Engineer: The target is a DUF3892 domain-containing protein from Oerskovia: MPFIRAIRTMQLDPDSEDEHPSGEPVEHLVAVLHSVTTTGTTTATSVVGVHRRIMAGERFRTFDERNHHQADVVARTDHHGHRALSTTVDGRTSDHLWRLPRF

The starting binder is a nanobody: EVQLVESGGGLVQPGGSLTLSCAASGFTVRTYIMAWYRQAPGKKRELVAAIMLDGDTAYMDSVKGRFTISRDNAKNSVYLQMNSLRAEDTAVYYCARLSPTNMDVLSWGQGTLVTVSS

Predicted complex (target, then binder):
């Protein structure tokens, strides 16, 4: 079970007709760093790669080394049909994924 | 010695296509994350596309559906197919070798200029 410990984001196009109107910058997740243990060497994997592995039955969790908080990672489809990830804590939606360190 | 040599840049009209190539030597492209970055005048260099060890890809939003990164392990080369080009795609494009553990850039190519203008 890999632990996601950091995220790579990119800024969304502000001219898009998405739910993110002009003047408000937003980010989307492109890649994660994950590891076999809660510490140690990471591997970089794309969001699409993580989504595919979860849909195939692999379990991912987030882990924040600073406070030892964890969350379950869930594969989602965003409102445009793109593969995305979210996190839950005790079955409730959590923003833990977005609070992880950036790399 | 590690080298990345880009080619295929040039002048193209809007709506046109180009294929960028990156020939690698001194390492095996299969064992690294390979990526294309670009830098437009007055802007920071930005990630355009990456191909992971397992073959999955990542793209910046503005190029999704128009650009395709690919890797040919037999030729030790990486490509960027660019279709439906727009004026805002004008930039110097760089091939990069990235660490598979944290995506740090380990090596840069010299760059190839793409100009999209009528």
């Amino acid at each position: 079970m890999p632990f996601i410990r950091a995220i790579r984001t990119m800024q969304l196009d502000p001219d898009s007709e998405d739910e993110h109107p002009s003047g408000e910058p937003v980010e989307h997740l492109v890649a994660v760093l994950h590891s076999v243990t809660t510490t140690g060497t990471t591997t970089a994997t794309s969001v699409v790669g993580v989504h595919r592995r979860i849909m195939a039955g692999e379990r991912f969790r987030t882990f924040d080394e600073r406070n030892h908080h964890q969350a379950d990672v869930v594969a989602r489809t965003d409102h445009h049909g793109h593969r995305a990830l979210s996190t839950t804590v005790d079955g409730r939606t959590s923003d833990h994924l977005w609070r992880l360190p950036r790399f | 010695e590690v080298q990345l040599v880009e080619s295929g840049g040039g002048l193209v009209q809007p709506g046109g296509s180009l294929t960028l190539s990156c020939a690698a030597s001194g390492f095996t492209v299969r064992t690294y994350i390979m990526a294309w970055y670009r830098q437009a005048p007055g802007k920071k260099r930005e990630l355009v596309a990456a191909i992971m060890l397992d073959g999955d890809t990542a793209y910046m939003d503005s190029v999704k559906g128009r650009f395709t990164i690919s890797r040919d392990n037999a030729k030790n080369s990486v490509y960027l197919q660019m279709n439906s080009l727009r004026a805002e795609d004008t930039a110097v494009y760089y091939c990069a070798r990235l660490s598979p553990t944290n995506m740090d850039v380990l090596s840069w190519g010299q760059g190839t200029l793409v100009t999209v203008s009528s």

Where do they meet?

Analyst: Every structure and binding outcome here is a prediction, with no measurement behind it. The site centres on target strands bearing Met10, Val30, Leu33, Ala44 and Ser46, bordered by loops and a helix bearing Val48 and Arg52. The nanobody uses CDR2, CDR3 and some framework residues. Numbering is sequential along each chain, without an antibody scheme.

Engineer: The first trial is D56S in CDR2, where Asp56 forms a salt bridge with target Arg52. What happens?

Analyst: Predicted affinity increases, and this becomes the baseline, the design that the next replacement builds on. Ser56 hydrogen-bonds to target Ser46, while binder Met60 loses contact with target Met10. A short hydroxyl facing the strand apparently suits this spot better than a charge pair.

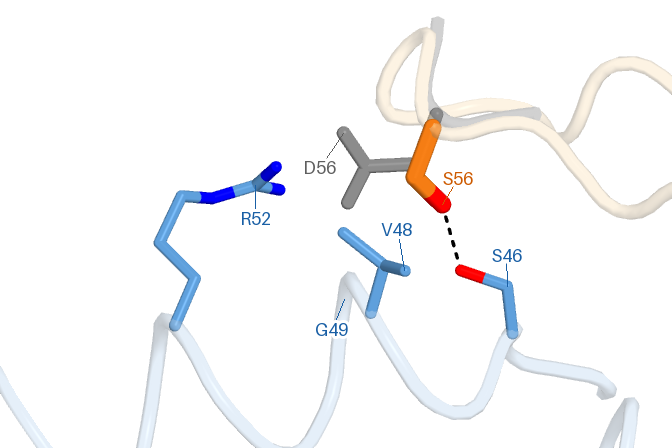
D56S, with the old side chain gray, the new one orange, and target Ser46, Val48, Gly49 and Arg52 blue. These views use one predicted model apiece and draw its polar contacts as dashes; the text follows the consensus of the predictions, so the two can differ.

Engineer: What about R30S in CDR1? Arg30 has no consistent contact with the target.

Analyst: Predicted affinity is essentially unchanged, so the baseline stays. Serine finds no partner either, which suggests the position lies outside the interface.

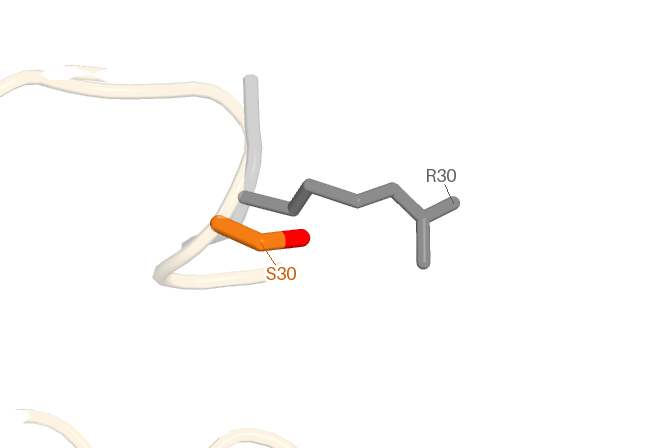
R30S, with no target residue near enough to draw.

Engineer: In CDR2, Met52 rests against target Ser46. How does M52L fare?

Analyst: It is far less likely to bind, by the model, and Met52 stays. The variant has no reliable placement on the target, so its contacts are unknown. Leucine is also hydrophobic, but its branched shape may not fit where flexible methionine lies along the strand.

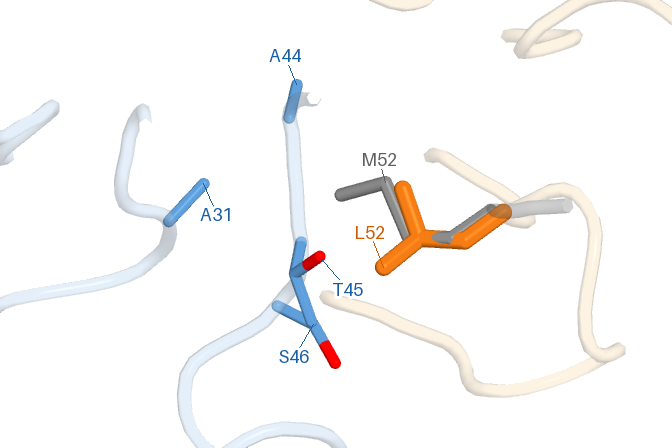
M52L overlaid on the baseline pose, beside target Ala31, Ala44, Thr45 and Ser46.

Engineer: M103L makes the same replacement in CDR3, where binder Met103 sits against target Ala44 and Phe103. What follows?

Analyst: Predicted affinity decreases sharply, and the replacement is dropped. No dependable complex emerges. Methionine's reach, and the way its sulfur pairs with aromatic rings, may both matter here.

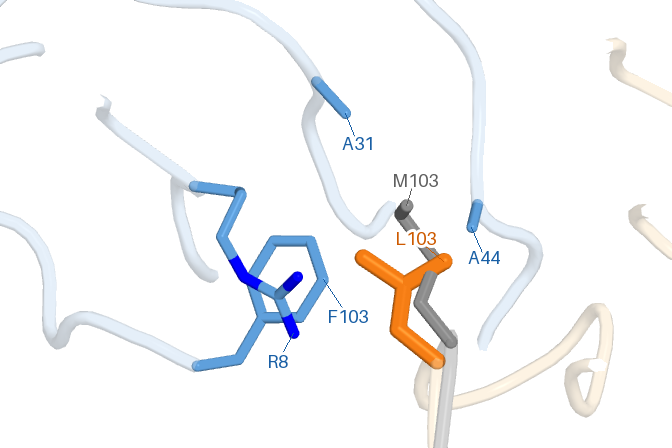
M103L overlaid on the baseline pose, near target Arg8, Ala31, Ala44 and Phe103.

Engineer: Asp54 in CDR2 paired with target Arg52 at the start, but in the baseline it only grazes target Thr45 and Gly49. What does D54Q do?

Analyst: It comes out far behind in the prediction, so Asp54 remains. The binding geometry becomes uncertain, and those faint contacts don't explain the loss. Perhaps a negative charge near target Arg52 still helps, or aspartate supports the CDR2 turn.

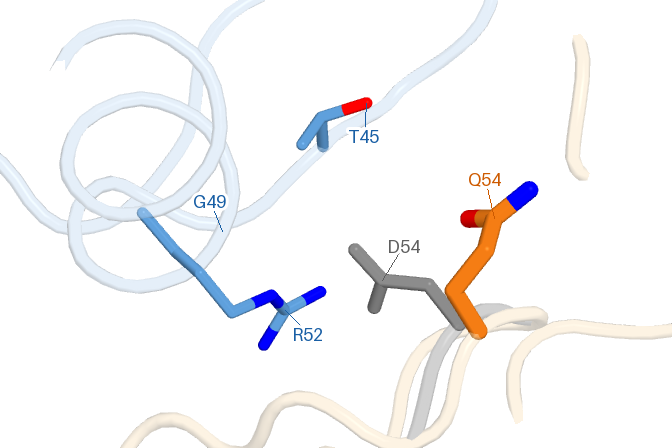
D54Q overlaid on the baseline pose, with target Thr45, Gly49 and Arg52.

Engineer: Binder Ser56 hydrogen-bonds to target Ser46. What about S56T?

Analyst: That is expected to enhance affinity, and it joins the baseline. Thr56 keeps the hydrogen bond and also packs against Val48 on the target helix. Its extra methyl group probably supplies nonpolar contact while the hydroxyl does the same job as before.

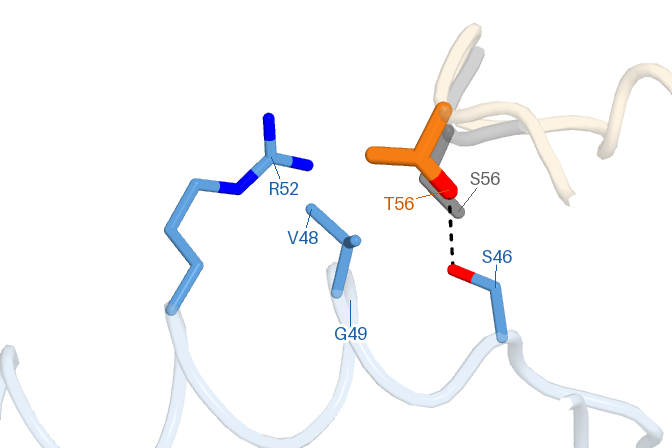
S56T beside target Ser46, Val48, Gly49 and Arg52.

Engineer: The next trial is N102G in CDR3, where Asn102 leans on target Leu33. How does it compare?

Analyst: By the model, it is much less likely to bind, and it is set aside. The variant cannot be placed with confidence. Glycine removes the side chain and loosens the backbone, and either change could unsettle the loop.

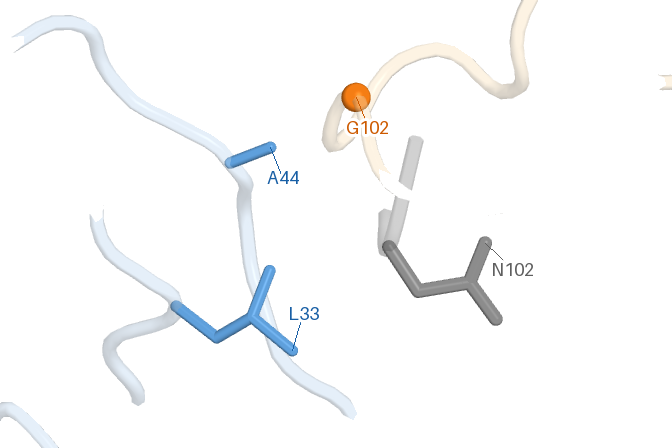
N102G overlaid on the baseline pose, near target Leu33 and Ala44.

Engineer: And M52L with Thr56 now in place? Binder Met52 still lies against target Ser46.

Analyst: Predicted affinity again decreases steeply, with no trustworthy pose, so methionine is kept. The apparent need for its shape holds with either serine or threonine at binder position 56.

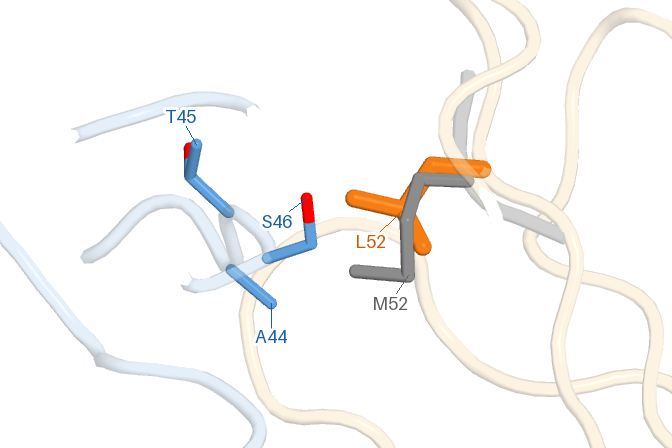
M52L overlaid on the baseline pose, beside target Ala44, Thr45 and Ser46.

Engineer: What about M103I, at the binder methionine touching target Ala44 and Phe103?

Analyst: It is expected to reduce affinity greatly and is not carried forward. No clear binding arrangement appears. Isoleucine and leucine are both branched and shorter than methionine, so hydrophobicity alone seems insufficient at this position.

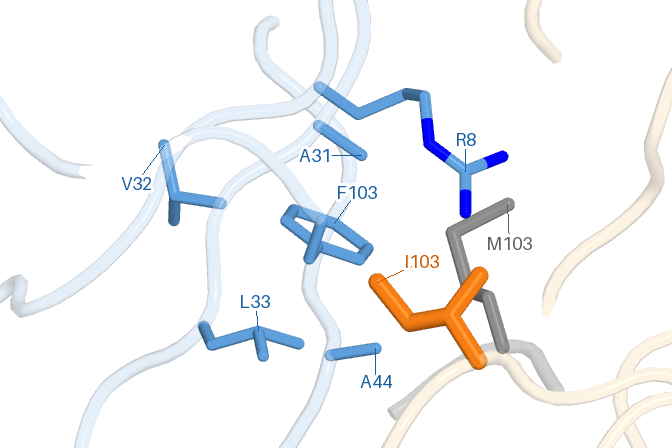
M103I overlaid on the baseline pose, with target residues including Arg8, Leu33, Ala44 and Phe103.

Engineer: N102S puts a smaller polar residue where Asn102 meets target Leu33. What is the result?

Analyst: It comes out well behind in the prediction, and Asn102 stays. Ser102 only brushes target Arg8, Leu33 and Phe103. Taken with the glycine result, this suggests the position needs enough side chain to reach the target leucine, though the amide itself may matter too.

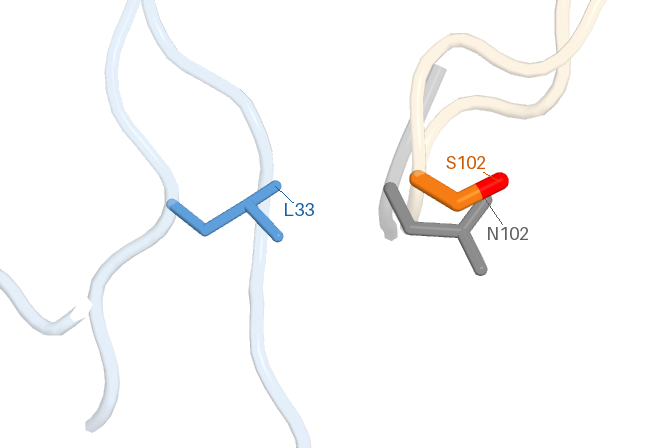
N102S next to target Leu33.

Engineer: Ala58 in CDR2 makes only glancing contact with target Val30. How does A58I do?

Analyst: It is more likely to bind, by the model, and becomes the baseline. Ile58 packs against target Val30 and Ser46, and binder Met52 gains contact with target Ala44. The larger hydrophobic side chain probably fills space that alanine leaves open, seating CDR2 more snugly on the strands.

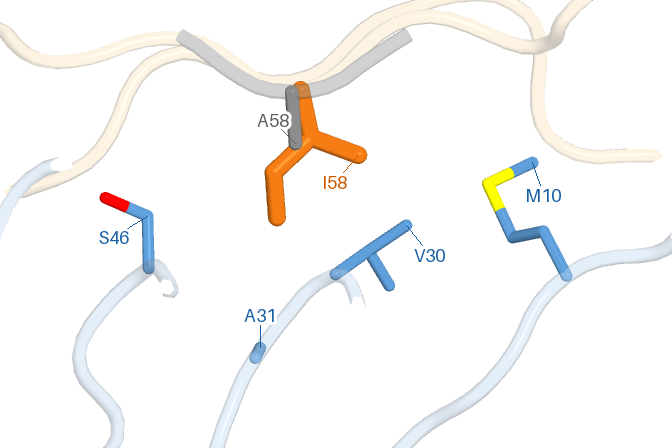
A58I among target Met10, Val30, Ala31 and Ser46.

Engineer: In CDR3, Thr101 touches target Thr41 and makes a backbone hydrogen bond to target Thr42. What does T101A change?

Analyst: It comes out about level in the prediction, so the baseline stands. Ala101 keeps the hydrogen bond but loses the Thr41 contact, while binder Ile58 picks up target Met10. The bond likely survives because it uses the binder's main chain.

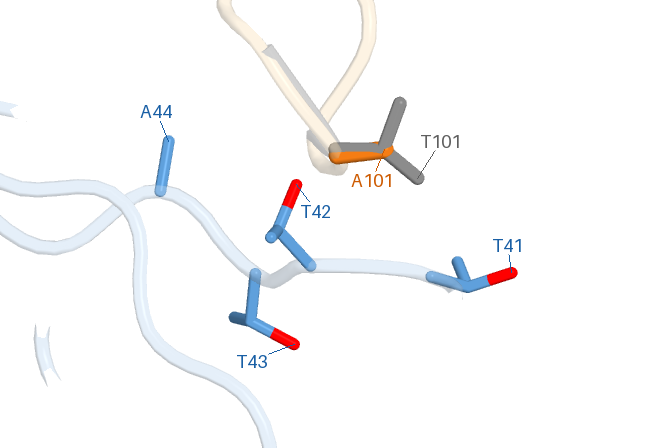
T101A beside target Thr41, Thr42, Thr43 and Ala44.

Engineer: And T101N, putting an amide in place of that threonine by target Thr41 and Thr42?

Analyst: Predicted affinity holds roughly steady, and Thr101 is retained. As with alanine, the backbone bond persists, the Thr41 contact goes, and binder Ile58 reaches target Met10. The amide seems to add nothing.

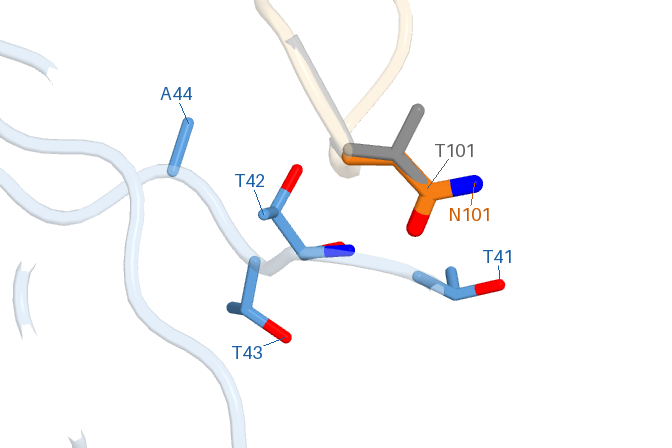
T101N with target Thr41 through Ala44.

Engineer: T101M offers those same two target threonines a longer side chain. What happens?

Analyst: It is about as likely to bind, by the model, and the baseline is unchanged. Met101 keeps both the Thr41 packing and the backbone bond, and binder Ile58 again touches target Met10. Since the outcome is similar with or without the Thr41 contact, that packing probably contributes little.

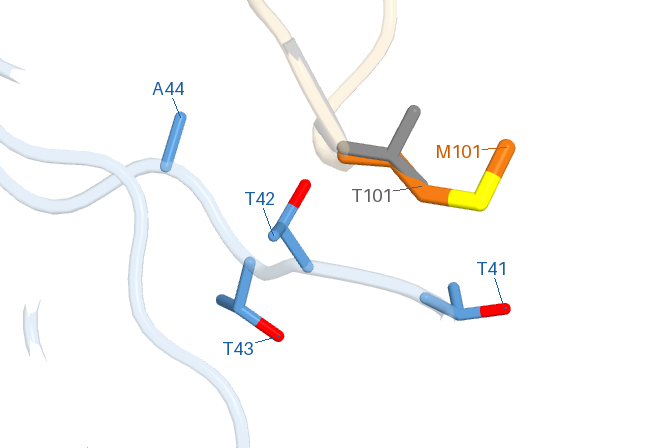
T101M alongside target Thr41 through Ala44.

Engineer: Back in CDR2, Asp54 lightly contacts target Thr45 and Gly49. What about D54I?

Analyst: Predicted affinity decreases by a wide margin, so aspartate stays. There is no reliable pose to inspect. Polar glutamine and nonpolar isoleucine both fare badly, which may reflect a need for aspartate's charge or its compact fit in the turn.

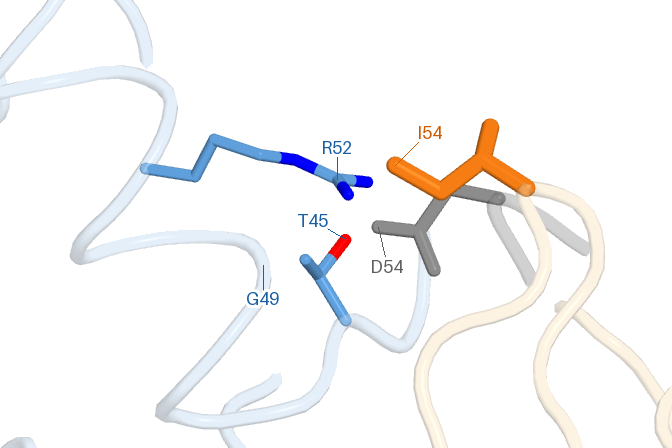
D54I overlaid on the baseline pose, near target Thr45, Gly49 and Arg52.

Engineer: Pro100 in CDR3 shares a backbone-to-backbone hydrogen bond with target Ala44. How does P100A compare?

Analyst: It is expected to leave affinity about the same, and proline is kept. Ala100 makes the same bond, so the ring appears unnecessary for holding the main chain in place.

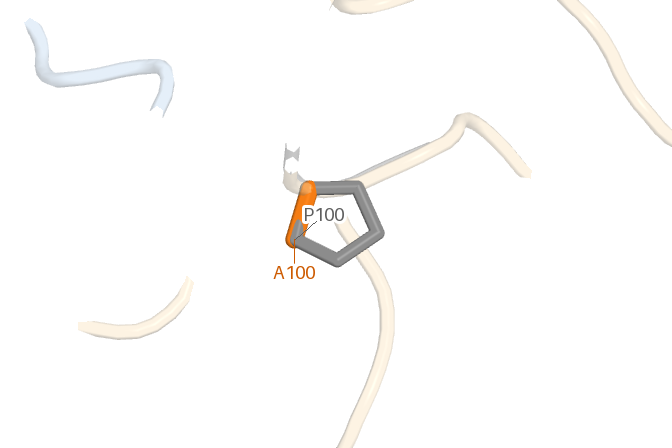
P100A, with no target residue drawn.

Engineer: Which design is best overall?

Analyst: The one carrying Thr56 and Ile58, which comes out far ahead of the start in the prediction and has a confidently modelled interface: EVQLVESGGGLVQPGGSLTLSCAASGFTVRTYIMAWYRQAPGKKRELVAAIMLDGTTIYMDSVKGRFTISRDNAKNSVYLQMNSLRAEDTAVYYCARLSPTNMDVLSWGQGTLVTVSS

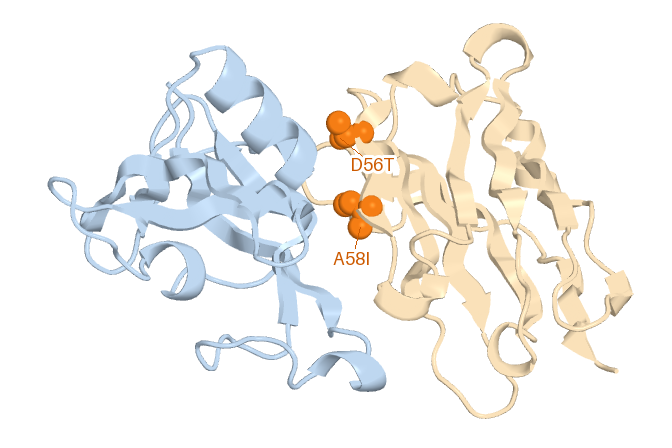
The final complex, with the target pale blue, the binder pale orange, and side chains that differ from the start as orange spheres.

Engineer: What does this target want from a binder?

Analyst: In CDR2, the predictions favor threonine at 56, offering a hydroxyl to target Ser46 and nonpolar contact to Val48, and a larger hydrophobic residue such as isoleucine at 58, over target Val30. They also favor keeping Met52 along the target strand from Ala44 to Ser46, and Asp54 despite its sparse contacts.

In CDR3, they favor Asn102 against target Leu33 and Met103 against target Ala44 and Phe103. Binder positions 100 and 101 supply backbone hydrogen bonds and tolerate the replacements tried. Framework Leu47 meets target Met10, and framework Asp61 meets target Leu12 and Asp13, though no trial tests their importance.

The changes to avoid, by the model, are branched replacements for either interface methionine, a smaller residue at 102, and a bulkier, uncharged one at 54.